# Editing a nanobody against an ANR family transcriptional regulator

This site on an ANR family transcriptional regulator posed a mixed chemical problem. A binder had to cover aromatic side chains across a helix and neighbouring strands while accommodating charged residues and exposed backbone nearby. All structures and binding outcomes here were computed, and confirming them would take experiments.

Target sequence: MVIKAKNLQDAEELLHSGISKVELAYDIGSDDFFRLATHWCDRGARITKGHRHFVVQMKSFAIPPNH

Starting nanobody: QVQLVESGGGLVQPGGSLRLSCAASGFGVWFSNFNFIGWFRQAPGQGLEAVAAILVGDGYTYYADSVKGRFTISRDNSKNTLYLQMNSLRAEDTAVYYCAAMGGYLPGRERAEKYWGQGTLVTVSS

Numbering runs sequentially along each chain, without an antibody scheme. Each trial was built on and compared with the current lead, initially the starting nanobody.

## Trial 1: N35I

In the binder's CDR1, N35 lay against target A45 and R46 and hydrogen-bonded to the A45 backbone. Isoleucine was predicted to impair binding severely. No reliable pose emerged, possibly because a branched hydrocarbon suited this polar backbone poorly.

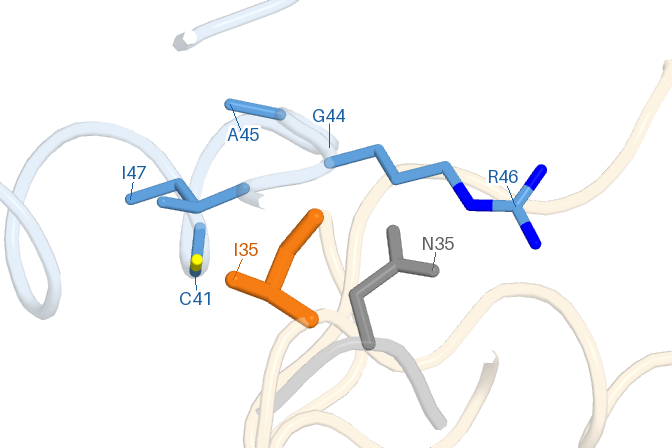
N35I is overlaid on the earlier pose near target A45 and R46, with the old side chain gray, the new one orange and target residues blue. Here and below, any dashes link polar atoms that lie close in one sampled model; the discussion ignores those that don't recur across predictions.

## Trial 2: L55I

CDR2 residue L55 sat among target F33, I47, T48 and F54. Its isomer isoleucine greatly underperformed in silico. The complex could not be placed with confidence, suggesting that this hydrophobic patch was sensitive to side-chain shape.

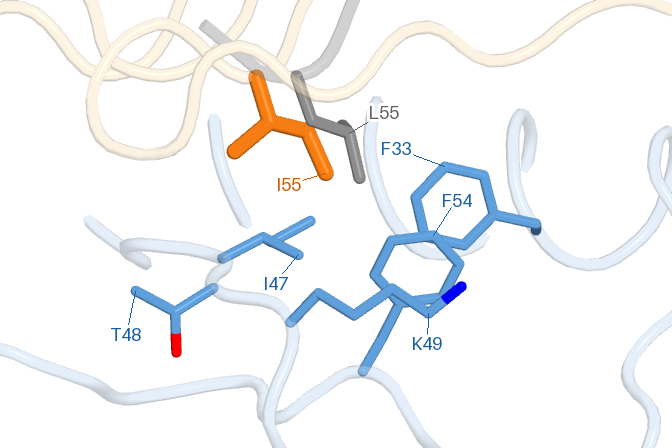
L55I is shown with target F33, I47, T48 and F54.

## Trial 3: G57I/D58P

Binder G57 grazed target R46 and T48, while binder D58 contacted T48 and hydrogen-bonded to the target's K49 backbone. The pair was expected to reduce affinity sharply. The pose became uncertain; either added bulk or proline's rigidity might have distorted CDR2.

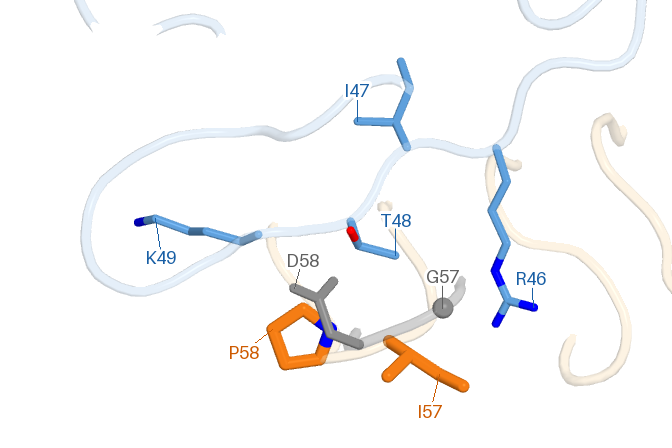
G57I/D58P appears beside target R46 through K49.

## Trial 4: Y62F

Binder Y62 touched target S30, F33, F34 and F54 and hydrogen-bonded to the S30 backbone. Removing its hydroxyl was predicted to be harmful. No dependable pose remained, so a role for the polar tip in seating the ring was only an inference.

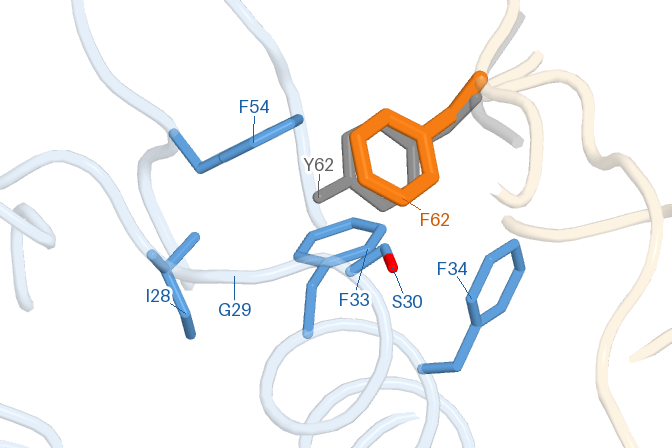
Y62F is shown with target S30, F33, F34 and F54.

## Trial 5: D58T

Threonine replaced the binder aspartate that met target T48 and the K49 backbone. The variant underperformed badly in silico. It had no well-defined pose, perhaps because threonine could not reproduce the hydrogen-bond geometry.

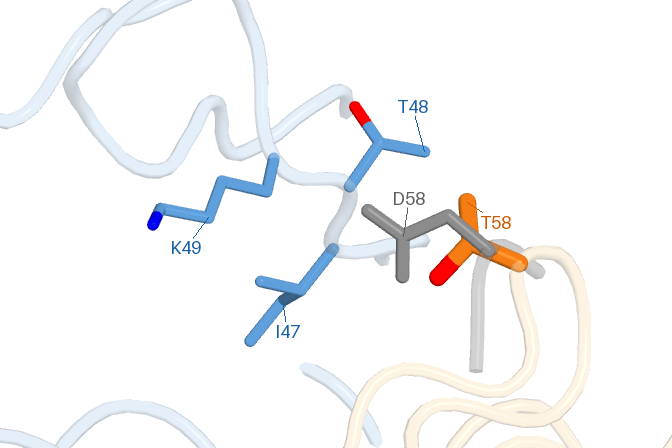
D58T appears beside target I47, T48 and K49.

## Trial 6: A112P

In CDR3, A112 only brushed target D42 and G44. Proline was predicted to improve binding and entered the current lead. P112 rested against target R43, and its ring may also have steadied the loop.

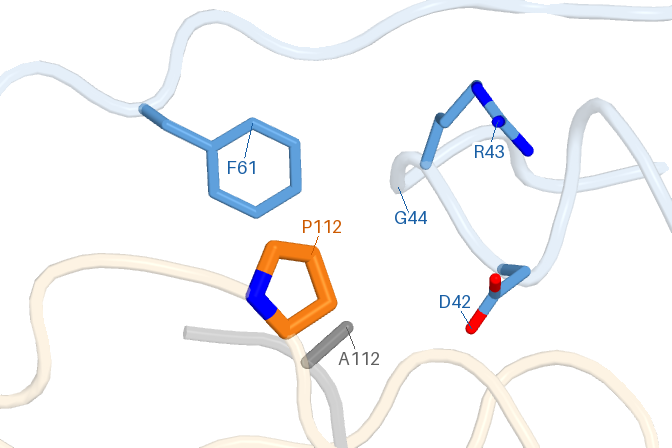
A112P is shown near target D42, R43 and G44.

## Trial 7: F36L/M102F

Binder F36 contacted target F34, A37, T38 and C41, and binder M102 touched T38. Together the edits outperformed the current lead in silico, and both were kept.

L36 gave up F34, while F102 reached target D42 as well as T38. Binder N35 gained a hydrogen bond to the C41 backbone, and binder D65 lost its bonds to target S30. Redistributing bulk may have fitted the helix better, though neither edit was tested alone.

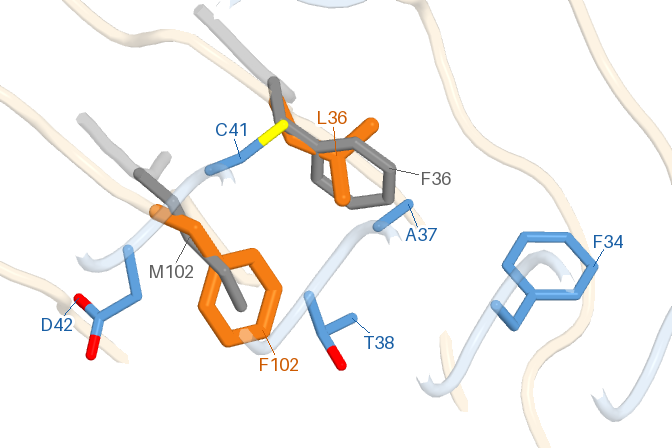
F36L/M102F is shown along target F34, A37, T38, C41 and D42.

## Trial 8: N35E/D58N

Binder N35 now hydrogen-bonded to target R46 and the C41 and A45 backbones, while binder D58 still met target T48 and K49. The pair was predicted to be harmless but offered no gain, and was not kept.

E35 traded the backbone bonds for a salt bridge with R46, and N58 preserved aspartate's contacts. This suggested that shape mattered more than charge at position 58, although the edits could have offset each other.

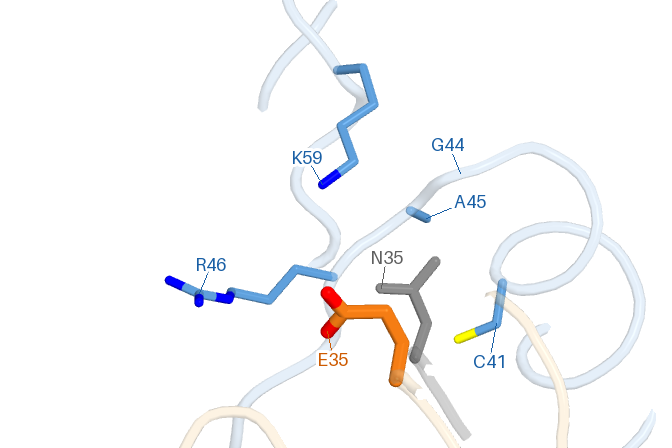
N35E appears with target C41, A45 and R46.

## Trial 9: Y62M

Binder Y62 still lay against target S30, F33, F34 and F54, now without its hydrogen bond. Methionine was expected to reduce affinity. It touched the same residues, while binder N35 exchanged its backbone bonds at target C41 and A45 for one at I47. A flexible chain probably matched the aromatic patch less well than tyrosine.

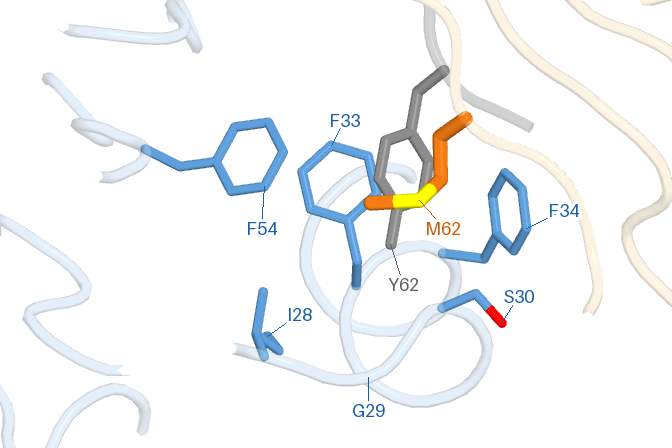
Y62M is shown among target S30, F33, F34 and F54.

## Trial 10: D58R/Y62H/G103N

Binder D58 met target T48 and K49, binder Y62 covered the aromatic patch, and binder G103 skimmed target C41 and D42. The combination was predicted to be very harmful. Without a trustworthy pose, the loss could not be traced to any one edit.

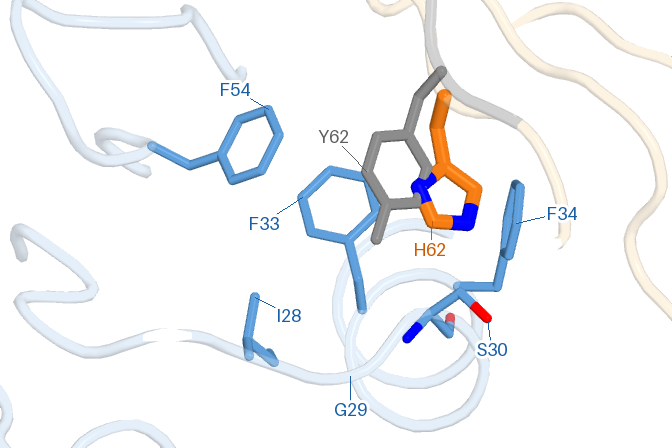
Y62H is overlaid on the earlier pose near target S30, F33, F34 and F54.

## Trial 11: D58T

In the current lead, D58 retained its contacts with target T48 and K49. Threonine was predicted to impair binding heavily in this background too. The pose was again unresolved, consistent with a local misfit that the edits elsewhere could not rescue.

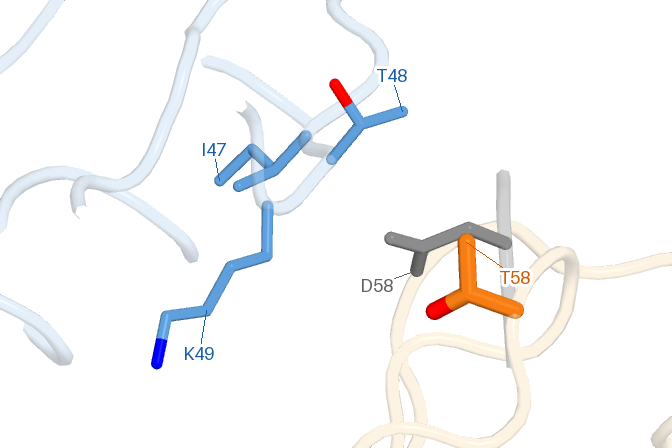
D58T is shown against target I47, T48 and K49.

## Trial 12: N35L/G57Q/K114H

Binder N35 bonded to target C41, A45 and R46, and binder G57 grazed target R46 through T48. CDR3's K114 formed a salt bridge with target D42. The triple edit underperformed in silico.

L35 touched target C41 and G44 without hydrogen bonds, Q57 leaned on R46 and T48, and H114 hydrogen-bonded to D42. Lost polar contacts at position 35 were a plausible but unisolated cause.

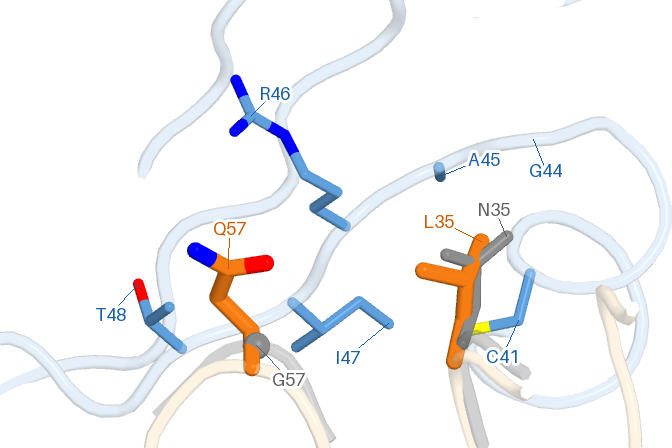
N35L/G57Q appears with target C41, G44, R46 and T48.

## Trial 13: G57A

Binder G57 made only glancing contact with target R46, I47 and T48. Alanine was expected to enhance affinity and was carried forward. Its contacts stayed just as light, although binder F102 gained target C41. The local contacts did not explain the gain; reduced loop flexibility was one possibility.

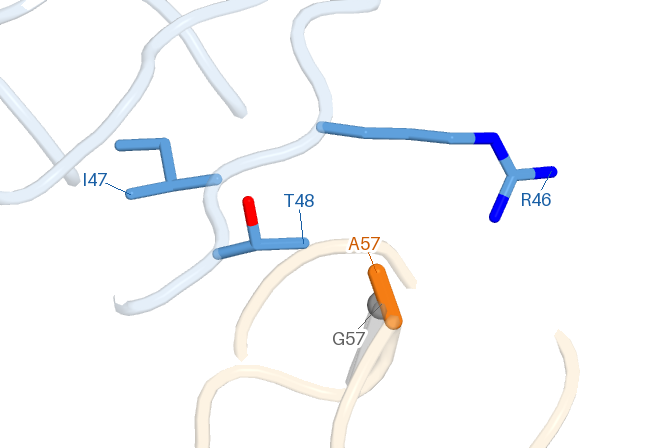
G57A is shown beside target R46, I47 and T48.

## Trial 14: Y62W

Tryptophan replaced the binder tyrosine lying on target S30, F33, F34 and F54. A large reduction in affinity was expected. W62 lost F54 while keeping the others, suggesting that the larger ring could not settle across the whole patch.

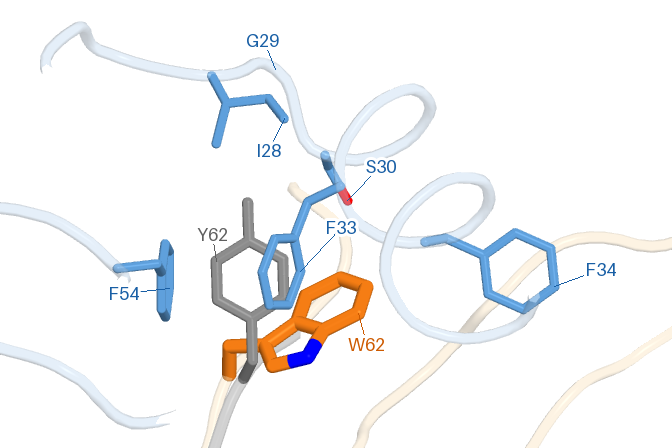
Y62W appears among target S30, F33, F34 and F54.

## Trial 15: D58K/Y62W/E110L

Binder D58 met target T48 and K49, binder Y62 covered the aromatic patch, and CDR3's E110 had no lasting target contact. This variant underperformed by a wide margin in silico and gave no credible pose. Y62W alone had fared poorly, and lysine near target K49 may have added repulsion.

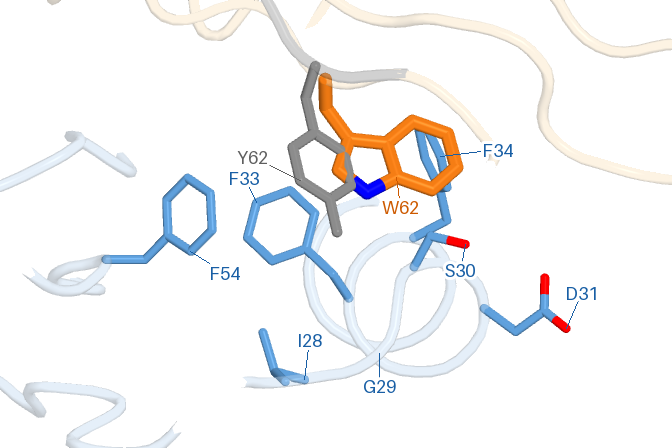
Y62W is overlaid on the earlier pose beside target S30, F33, F34 and F54.

## Trial 16: E110P

Binder E110 had no steady partner on the target. Proline was predicted to leave binding about the same and was not retained. P110 also made no persistent contact, which probably explained the indifference.

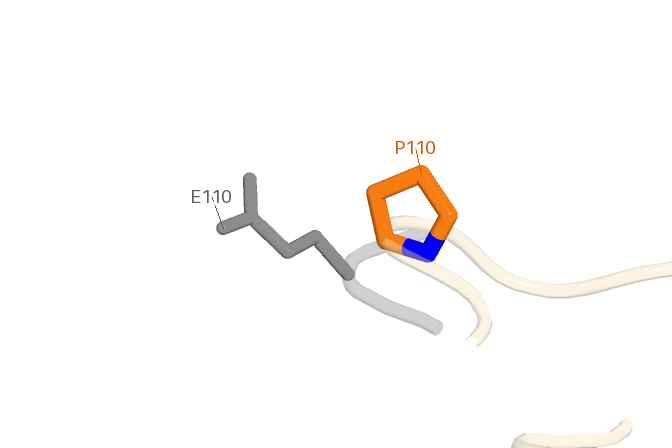
E110P is shown with no target residue close enough to draw.

## Trial 17: T61P/F102Y/K114T

Binder T61 had no stable target contact, F102 touched target T38, C41 and D42, and binder K114 formed a salt bridge with D42. The set was predicted to be helpful and joined the current lead.

P61 stayed out of steady contact, Y102 kept the ring's partners, and T114 hydrogen-bonded to D42. Binder P112 gained target G44, while binder N35 gained packing against target R46 but lost its C41 backbone bond. Loop stiffening or a better fit around D42 might have contributed, but no edit could be credited alone.

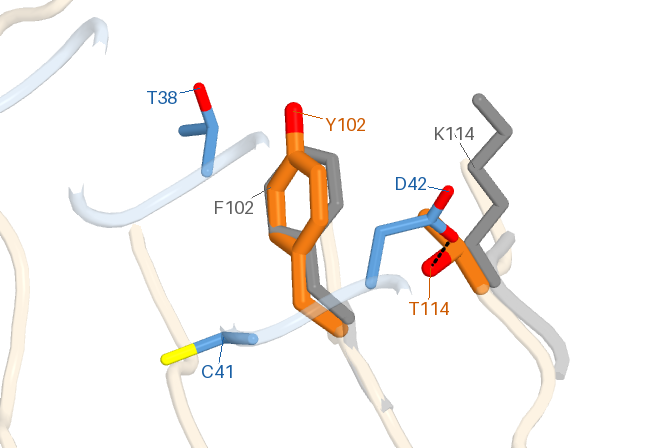
F102Y/K114T is shown with target T38, C41 and D42.

## Trial 18: D58Y

Binder D58 still contacted target T48 and bonded to the K49 backbone. Tyrosine was predicted to impair binding greatly. Y58 instead lay against target K49 and F54, with a backbone-to-backbone bond to I47. Binder L55 lost T48 and binder Y60 lost K49, suggesting that the ring displaced its neighbours.

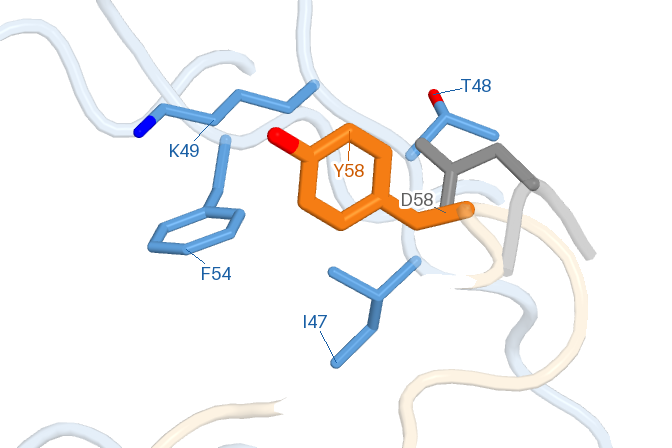
D58Y appears with target I47, T48, K49 and F54.

## The resulting design

The best design overall came from trial 17 and carried F36L/G57A/T61P/M102Y/A112P/K114T. It far outperformed the start in silico, with a confidently modelled interface.

Final sequence: QVQLVESGGGLVQPGGSLRLSCAASGFGVWFSNFNLIGWFRQAPGQGLEAVAAILVADGYPYYADSVKGRFTISRDNSKNTLYLQMNSLRAEDTAVYYCAAYGGYLPGRERPETYWGQGTLVTVSS

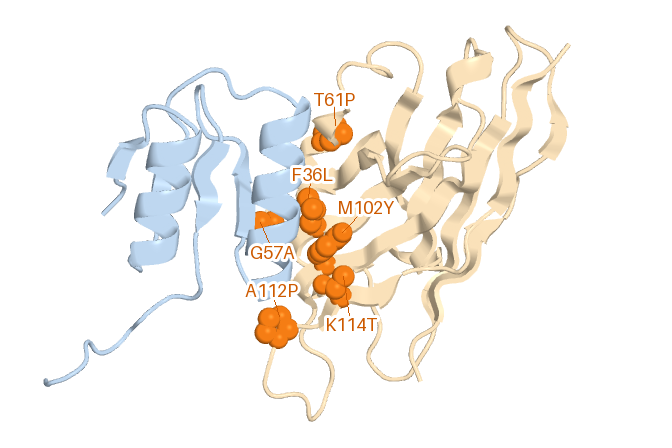
The whole final complex shows the target pale blue, the binder pale orange and side chains that differ from the start as orange spheres.

## What this target wants from a binder

The predictions favored a closely fitted CDR2: leucine at 55 and tyrosine at 62 on the target's aromatic patch, and aspartate at 58 against the target's K49 backbone. Asparagine at 58 was tolerated alongside N35E. Binder position 35 appeared to need a polar side chain near target A45 and R46. Binder F40, A50, Y60 and D65 also contacted the target in the final model but were never varied.

Along the target helix, the favored binder combination was L36, an aromatic ring at 102, P112 against target R43, and a polar partner for target D42 at 114. Alanine was preferred to glycine at 57.

The predictions argued against isoleucine at 55, aliphatic residues at 35, and phenylalanine, methionine or tryptophan at 62. They also disfavored threonine and tyrosine at 58, where proline, arginine and lysine appeared only in combinations that fared poorly.